Fitting an antibody to a halobacterial UspA domain

A glutamate sits on a strand of this target, a UspA domain-containing protein from Halobacteria, at the end of a run of three acidic residues. The site also takes in helices and a glycine-rich loop, and the binder facing it is an antibody Fv. All structures and changes in binding described here are computed, not measured.

The target sequence: MIVAAVGESDRSEQVVAEADALADAFDEETHVVHVLSPMEARKIEQNATESSTMELDDDPDDGEGAAQKIAAAATVGSGATPVGLVGKASERIIAYADEHDARYVVVGKRKRSPTGKAVFGSVTQSVLLNADQPVLSVM

The starting antibody: VH: QVQLVQSGAEVKKPGASVKVSCKAFGYISTNDAMHWVRQAPGQGLEWVGWILIGSGYTRYAQKFQGRVTMTRDTSISTAYMELSRLRSDDTAVYYCARSNDFSYNTLYSWGQGTMVTVSS VL: DIQMTQSPSSVSASVGDRVTIACQASQYIRSLLNWYQQRPGKAPQLLIYKASNLQSGVPSRFSGSGSGTDFTLTINSLQPEDFATYYCQQRKDNPLTFGGGTKLEIK

Here is the predicted structure of the unmutated complex.
Amino acid sequence: MIVAAVGESDRSEQVVAEADALADAFDEETHVVHVLSPMEARKIEQNATESSTMELDDDPDDGEGAAQKIAAAATVGSGATPVGLVGKASERIIAYADEHDARYVVVGKRKRSPTGKAVFGSVTQSVLLNADQPVLSVM
Amino acid sequence: QVQLVQSGAEVKKPGASVKVSCKAFGYISTNDAMHWVRQAPGQGLEWVGWILIGSGYTRYAQKFQGRVTMTRDTSISTAYMELSRLRSDDTAVYYCARSNDFSYNTLYSWGQGTMVTVSS
Amino acid sequence: DIQMTQSPSSVSASVGDRVTIACQASQYIRSLLNWYQQRPGKAPQLLIYKASNLQSGVPSRFSGSGSGTDFTLTINSLQPEDFATYYCQQRKDNPLTFGGGTKLEIK
Repeated sequence: MIVAAVGESDRSEQVVAEADALADAFDEETHVVHVLSPMEARKIEQNATESSTMELDDDPDDGEGAAQKIAAAATVGSGATPVGLVGKASERIIAYADEHDARYVVVGKRKRSPTGKAVFGSVTQSVLLNADQPVLSVM
Repeated sequence: QVQLVQSGAEVKKPGASVKVSCKAFGYISTNDAMHWVRQAPGQGLEWVGWILIGSGYTRYAQKFQGRVTMTRDTSISTAYMELSRLRSDDTAVYYCARSNDFSYNTLYSWGQGTMVTVSS
Repeated sequence: DIQMTQSPSSVSASVGDRVTIACQASQYIRSLLNWYQQRPGKAPQLLIYKASNLQSGVPSRFSGSGSGTDFTLTINSLQPEDFATYYCQQRKDNPLTFGGGTKLEIK
């Protein structure tokens, strides 16, 4: 399978599109993965607890559900599998890729700086350095 | 192994709504999806949509968009499909079917089906 | 949407025969095709996933093959319990779509 790691709204469509292209080329499946930090997960859980006396069952109860919702939105009508995880993003992406015998991990770059230099996010750099699989970085 | 048990048959008039339930017995992961598939009498299978159990996120086939609502109650392991503004061509058996995070679009377990009849 | 075309729409065969059912996708779907069996009055059951992988508990007389757009389901040594309707389903894109079905009648 191919892991498409989506983090923010930036480049998520391109990451999924490149992962699907690899999946086409290799006769593989695409898994779209989003990771929330433990801090983000706790904030979501606290807001759900506080938010209402009435609105209960249709919102995610925990950070994993919230992360999965973000991954699902990034699939954009694709049949790719949405996956939500909580933890340190680079570590969870690498562990997920290893657990599922991923052929490739696809990640996005953040953006170019005002000087035109490509700027890597810390998650992207860590995946590039530490993943055992080939890593495709989408500009 | 997950068993899916659906609510009983329904007879409705045109313009009404129907809500079909699907209760799961056994383990359900937050990353699982519940699909709904219908089959008109003597016809093939038609996908209605799915709901993600953990998030409650939904996706519907375009022809049902605006008339179908899928929900779930994780505390009782139950998914629901509500179809509004019923027409006679909505007469069908409605199945729930479960997938998992290995293959979100493979329907590993199916409920027994719920016959919904729409007639004057 | 990806259209799935099954042929034949029905087939009559004898116990012990070999039956082949074809399924064609309107566009490239890799090997992301499933087969389901539906016995009369019952819900569908998964038979084959990803074109050629037998689901647990499915008899070895069933096999699937193909990739891209052209797929086949083969039943070797047909048994009386194989009287059913068979559906292919693409799982590459939403909406999920099924073939029109092939009704297998035992003669």

Numbering runs sequentially along each chain, without an antibody numbering scheme.

The first candidate makes the light-chain substitution N94Q in CDR-L3, where Asn94 only brushes the target's Gly77, Ser78 and Gly79. Does it bind more poorly than the start, or more strongly? Far more poorly, the prediction says, so Asn94 stays. The variant cannot be placed reliably on the target. There may be no room for a longer side chain beside this loop, though such faint contacts do not establish that.

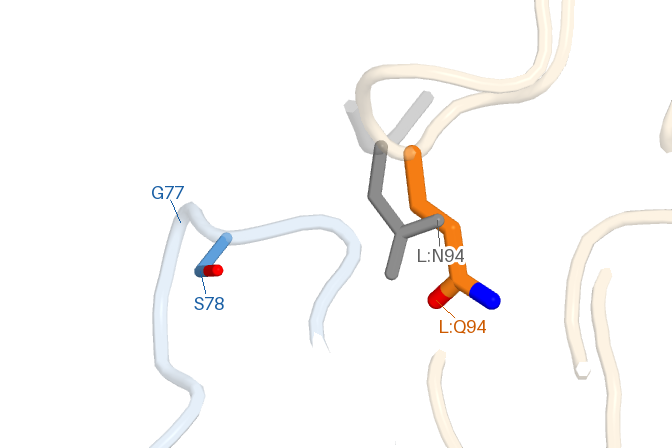
Light-chain N94Q beside target Gly77 and Ser78, with the old side chain gray, the new one orange and the target's residues blue. The close-ups each come from a single predicted structure, whose polar contacts are dashed; only those that persist from model to model count as bonds in the text.

Heavy-chain F102Y adds a hydroxyl to a CDR-H3 ring that rests against target His100. Does binding get worse or better? Better, by prediction, and this becomes the best design so far. Tyr102 hydrogen-bonds to target His31 through its backbone. Since the hydroxyl does not make that bond, the benefit may come from how the loop settles.

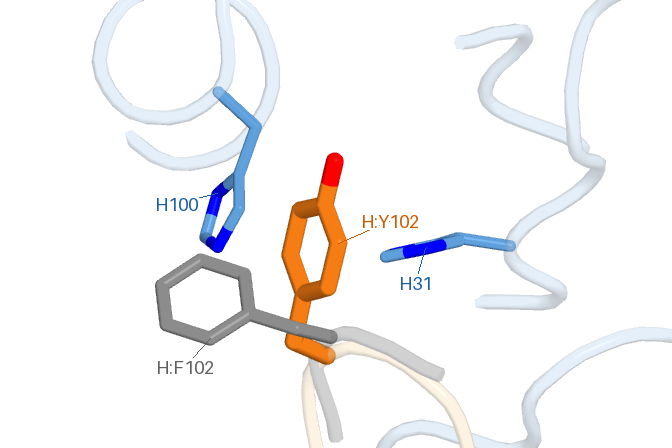
Heavy-chain F102Y with target His31 and His100.

Light-chain R91Y replaces a CDR-L3 arginine that forms a salt bridge with the target's strand glutamate, Glu29. Does this favor binding or disfavor it? It is predicted to favor it, and the substitution is carried forward. Tyr91 both hydrogen-bonds to Glu29 and lies against it, which suggests that a neutral donor with a broad ring can stand in for a charge pair here.

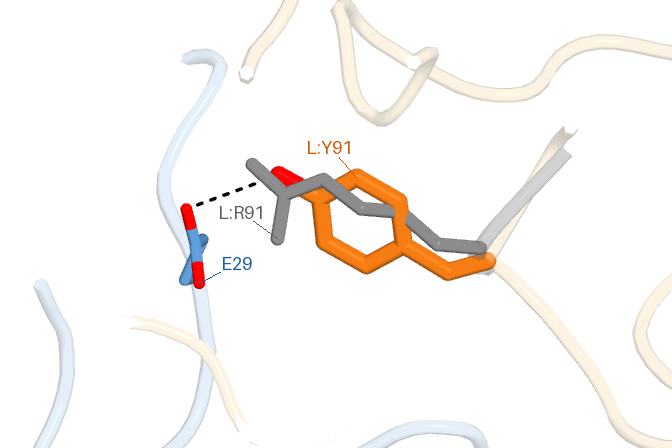
Light-chain R91Y with target Glu29.

Light-chain D93N removes the charge from a CDR-L3 aspartate that grazes target Gly77, Ser78 and Gly79. Is it an improvement over the best design so far? No, predicted binding is on par, and Asp93 stays. Asparagine grazes the same residues, so the charge seems to matter little in this pose. Two heavy-chain hydrogen bonds disappear without evident cost.

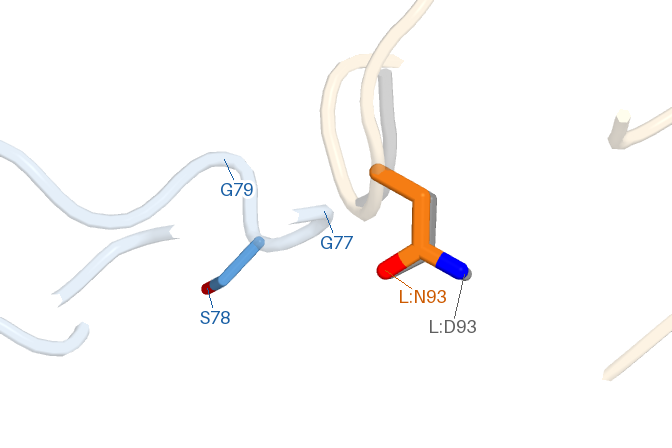
Light-chain D93N beside target Gly77, Ser78 and Gly79.

Light-chain S31K changes a CDR-L1 serine that hydrogen-bonds to target Asp27 through both backbone and side chain. Suppose a colleague expects tighter binding: does the prediction agree? No, it comes out far weaker, and serine is kept. Lys31 leans on Asp27 without either bond or a salt bridge, and hydrogen bonds to target Gln68 and Asp24 also go. A small, well-placed donor probably suits this spot better than a long, charged one.

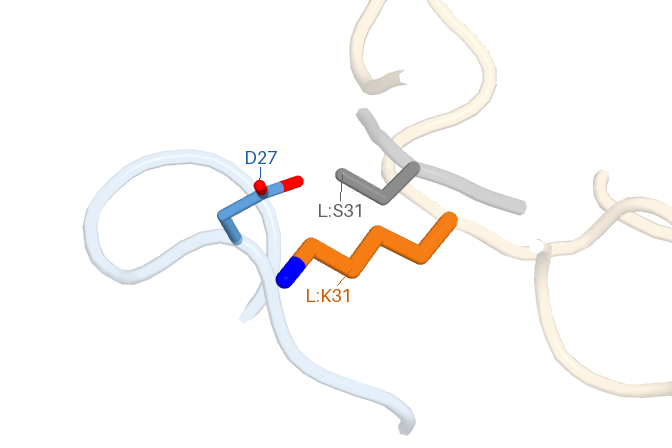
Light-chain S31K with target Asp27.

Heavy-chain G54K puts a side chain on a CDR-H2 glycine that has only glancing contact with target Asp61 and Gly65. Will binding be better or worse? It is computed to be better, and the lysine is adopted. Lys54 forms salt bridges with target Asp62 and Glu64 and lies along Glu64 and Gly65, while heavy-chain Ser55 gains a backbone hydrogen bond to target Gln68. Reaching two carboxylates apparently outweighs the hydrogen bonds lost by heavy-chain Thr30 and Asn31.

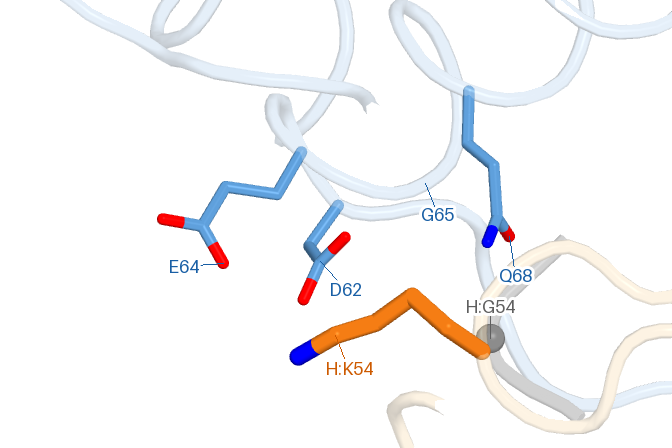
Heavy-chain G54K with target Asp62, Glu64, Gly65 and Gln68.

Also in CDR-H2, heavy-chain Y57N replaces a tyrosine that sits against Lys69 and Ala72 on a target helix. Does it help binding or hinder it? It hinders predicted binding, so Tyr57 remains. Asn57 scarcely reaches Ala72, and heavy-chain Trp50 loses its contact with target Pro82. The ring likely covers nonpolar parts of the helix that a short polar side chain cannot.

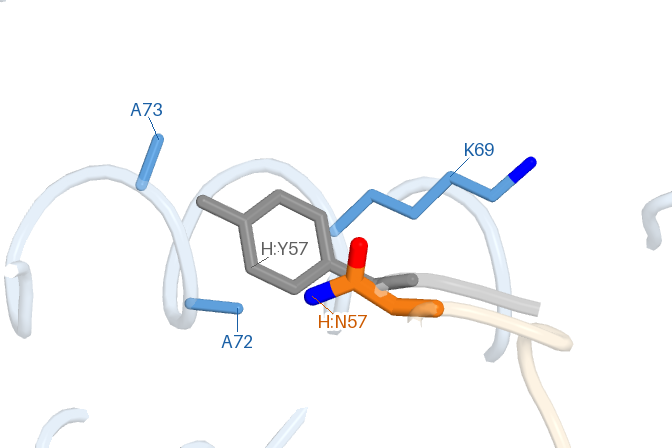
Heavy-chain Y57N with target Lys69, Ala72 and Ala73.

The next candidate pairs two light-chain substitutions, R30H and Y91R. Arg30, in CDR-L1, forms salt bridges with target Asp20 and Asp24, hydrogen-bonds to the backbone of Asp20 and Glu28, and presses against Ala23 and Asp24. Tyr91 holds target Glu29. Is the pair an improvement? Yes, a predicted improvement, and both substitutions are carried forward.

The antibody shifts on the target. Light-chain His30 simply rests on Asp24, while the restored Arg91 bridges to Glu29 and now also bonds to the backbone of target Gly79. In the heavy chain, Asn31 gains a hydrogen bond to target Tyr96, Tyr102 a backbone bond to target Thr81, and Tyr104 a contact with target Ala80, although Trp50 and Arg59 lose contacts. The new pose may explain the gain, but neither substitution can be credited alone.

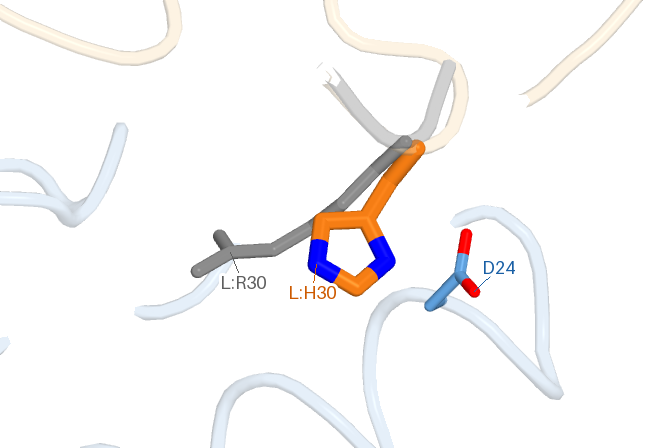
Light-chain R30H with target Asp24, the old binder laid onto the new pose.

Heavy-chain N31F alters the CDR-H1 asparagine that now touches target Val83 and hydrogen-bonds to Tyr96. If a colleague expects poorer binding, should we agree? Yes, the variant is modelled to bind more weakly and is set aside. Phe31 contacts target Gln68, Val83 and Gly84 and makes a backbone bond to Gln68, but the Tyr96 bond is gone. Heavy-chain Leu52 and Ser55 each lose a contact too, so the ring seems to cost more than it adds.

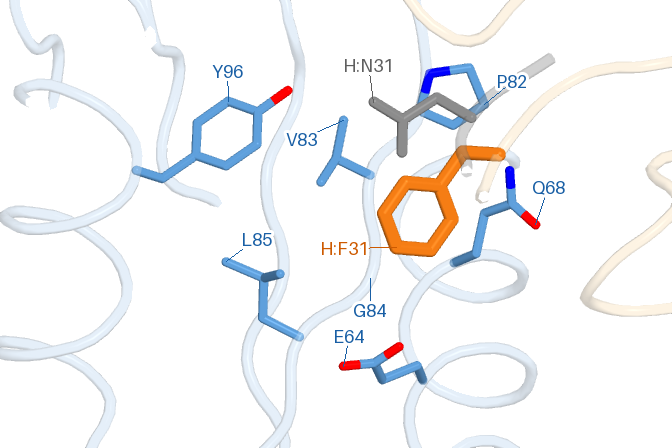
Heavy-chain N31F among target residues including Gln68, Val83, Gly84 and Tyr96.

Light-chain K92V changes a CDR-L3 lysine that hydrogen-bonds to the backbone of target Gly77 and pairs backbone to backbone with Ser78. Which way does binding move? It gets far worse in the prediction, and Lys92 is retained. Val92 pairs with target Gly79 instead, and despite some new contacts elsewhere, the heavy chain loses bonds to target Tyr96 and Thr81. Valine has no side-chain donor, and the altered pairing may pull the wider interface out of line.

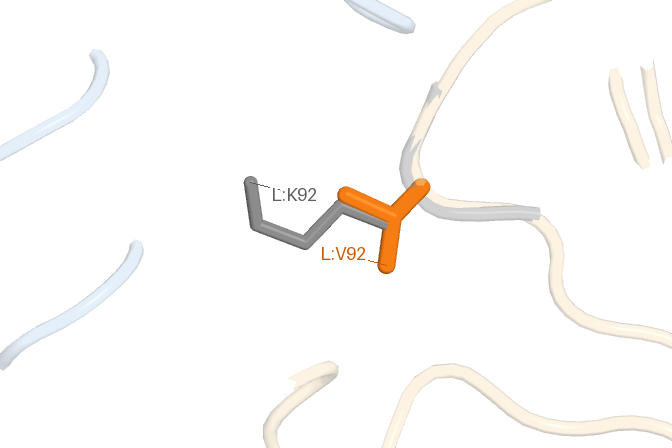
Light-chain K92V, the old binder laid onto the new pose, with no target residue close enough to be drawn.

Heavy-chain S103G strips the side chain from a CDR-H3 serine that only skims target Glu29 and Thr81. Is binding favored or disfavored? Strongly disfavored, by prediction, so serine stays. Gly103 still skims Thr81, but its neighbor Tyr102 loses both backbone bonds to the target, and the heavy-chain framework picks up contacts with target Asp57 and Asp59. Glycine's flexibility may unsettle a loop whose shape matters.

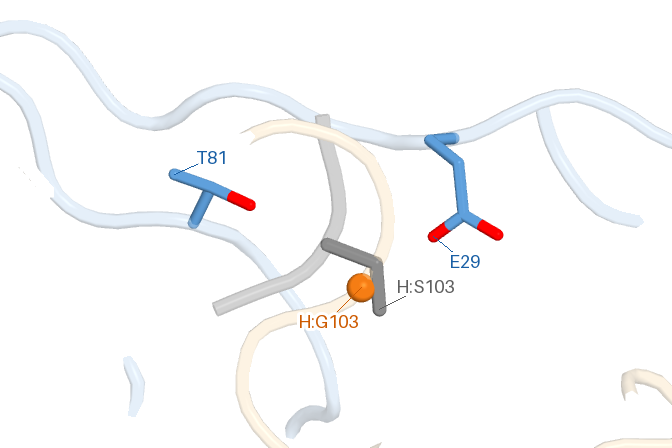
Heavy-chain S103G with target Glu29 and Thr81.

Light-chain R91E reverses the charge of the arginine that engages target Glu29 and the Gly79 backbone. Does it improve on the best design so far? No, it is a large predicted step backward and is dropped. No dependable pose emerges, so there are no new contacts to read. Repulsion between the new carboxylate and Glu29 is a reasonable inference.

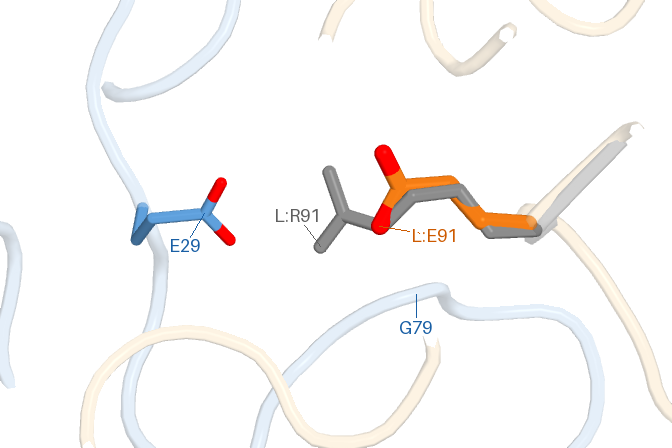
Light-chain R91E laid onto the earlier design's pose, with target Glu29 and Gly79.

Heavy-chain Y57D puts aspartate in place of the tyrosine lying against target Lys69 and Ala72. A colleague asks whether it binds more poorly or more strongly: what should we say? Far more poorly, as computed, and tyrosine stays. The variant has no trustworthy placement on the target. Taken with the asparagine result, this suggests that the position needs the ring's packing, and that a negative charge is unwelcome on so acidic a surface despite Lys69.

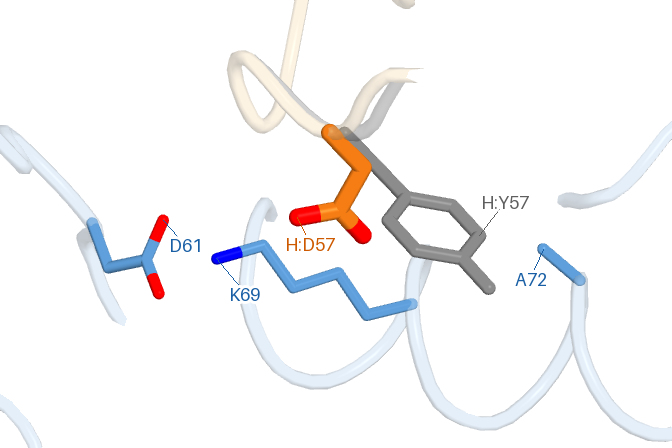
Heavy-chain Y57D laid onto the earlier design's pose, with target Asp61, Lys69 and Ala72.

Light-chain R91L swaps the arginine bonded to target Glu29 and Gly79 for a nonpolar side chain. Does binding get worse or better? Much worse, the prediction indicates, so Arg91 is kept. Leu91 makes only faint contact with Gly79, the pose moves, and heavy-chain contacts with target Tyr96, Thr81 and Ala80 fall away. Arginine and tyrosine can both donate a hydrogen bond to Glu29, which probably separates them from leucine and glutamate.

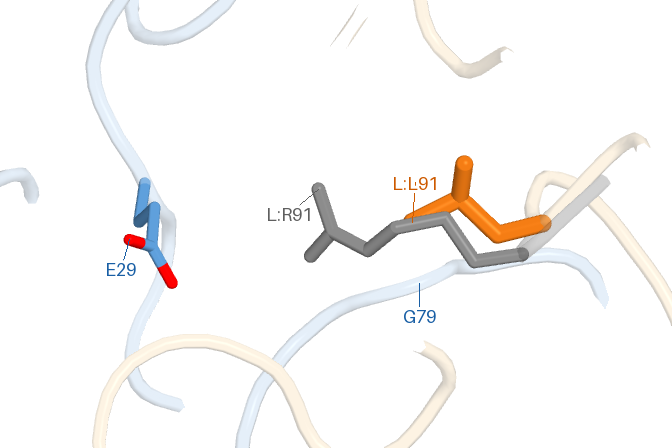
Light-chain R91L with target Glu29 and Gly79.

Heavy-chain D101S shortens a CDR-H3 aspartate that is just within reach of target His31 and Thr81. Does it work for binding or against it? Against it, in the prediction, and it is not kept. Ser101 makes the same slight contacts, while heavy-chain Asn31 loses target Tyr96 and heavy-chain Leu52 loses target Pro82. The local contacts do not explain the decline.

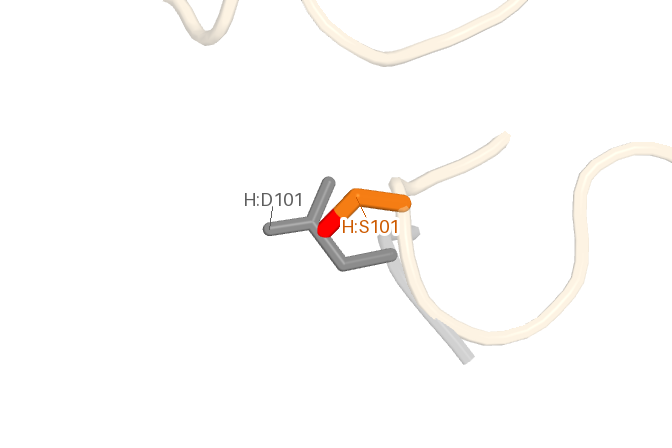
Heavy-chain D101S, with no target residue close enough to be drawn.

Heavy-chain D101M gives that same lightly touching position a long, nonpolar side chain. Is this an improvement? No, predicted binding falls sharply, and Asp101 remains. Met101 gains a backbone bond to target Thr81, but heavy-chain contacts with target His31, Ala80 and Tyr96 are lost. With both a small polar and a larger nonpolar replacement faring worse, aspartate may be supporting the shape of CDR-H3.

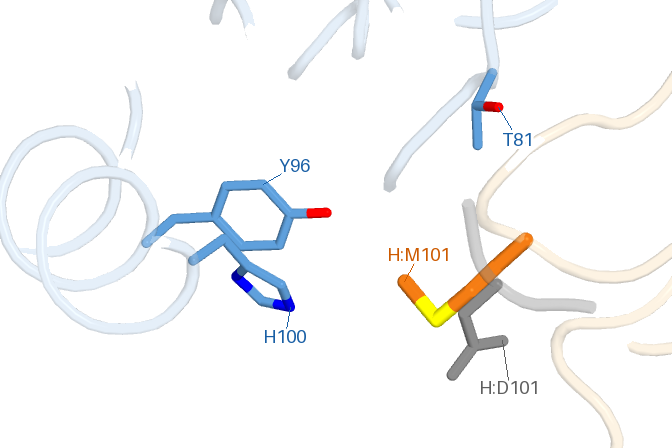
Heavy-chain D101M with target Thr81, Tyr96 and His100.

Heavy-chain L52F enlarges a CDR-H2 leucine nestled against target Gln68 and Pro82. Is it true, as a colleague might suppose, that the variant binds more strongly? No, it is predicted to bind more weakly, and leucine stays. Phe52 touches the same two residues, while heavy-chain Ser55 loses its backbone bond to Gln68. The extra bulk finds no new partner and may nudge the loop aside.

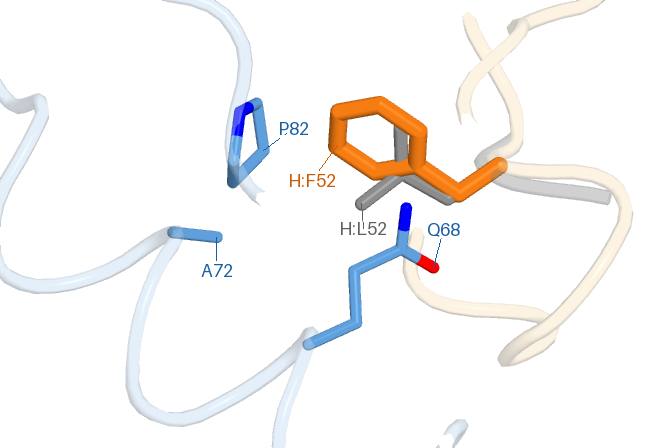
Heavy-chain L52F with target Gln68, Ala72 and Pro82.

The best design overall is the candidate that paired light-chain R30H with Y91R, and it is predicted to bind far better than the start. With light-chain position 91 back at arginine, it differs from the start by heavy-chain G54K and F102Y and light-chain R30H.

Its sequence: VH: QVQLVQSGAEVKKPGASVKVSCKAFGYISTNDAMHWVRQAPGQGLEWVGWILIKSGYTRYAQKFQGRVTMTRDTSISTAYMELSRLRSDDTAVYYCARSNDYSYNTLYSWGQGTMVTVSS VL: DIQMTQSPSSVSASVGDRVTIACQASQYIHSLLNWYQQRPGKAPQLLIYKASNLQSGVPSRFSGSGSGTDFTLTINSLQPEDFATYYCQQRKDNPLTFGGGTKLEIK

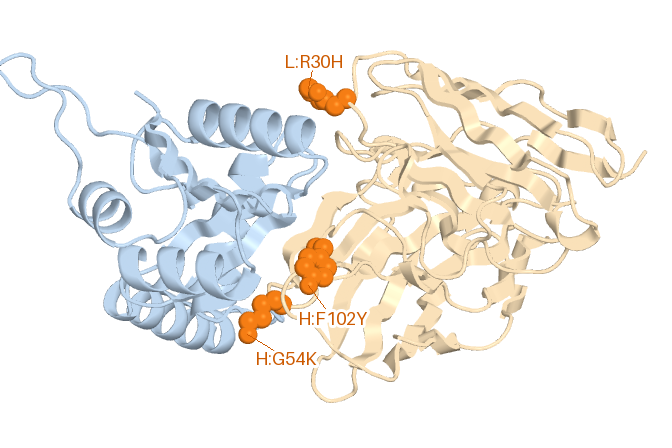
The whole final complex, with the target pale blue, the binder pale orange and the side chains that differ from the start as orange spheres.

For this target, the predictions favor hydrogen-bond donors and positive charges placed where they fit. Heavy-chain Lys54 reaches target Asp62 and Glu64. Light-chain position 91 wants a donor for target Glu29: arginine in the final pose, though tyrosine does better in an earlier setting. Along the backbone of the target's glycine-rich loop, light-chain Lys92 and Asn94 are preferred. More positive charge is not always favored, since light-chain position 31 does better with serine than lysine, and the best design has histidine at light-chain position 30.

On the heavy chain, the predictions favor an aromatic ring at 57 against target Lys69 and Ala72, leucine at 52 against target Gln68 and Pro82, and a polar asparagine at 31 for target Tyr96. They also favor keeping Asp101, Tyr102 and Ser103 in CDR-H3, a loop whose backbone bonds to target His31 and Thr81 while its Tyr104 covers target Ala80 to Pro82. They argue against acidic residues at light-chain 91 or heavy-chain 57, nonpolar replacements for the hydrogen-bonding side chains, extra bulk at heavy-chain 52, and assuming that a loop residue is free to change because it hardly meets the target.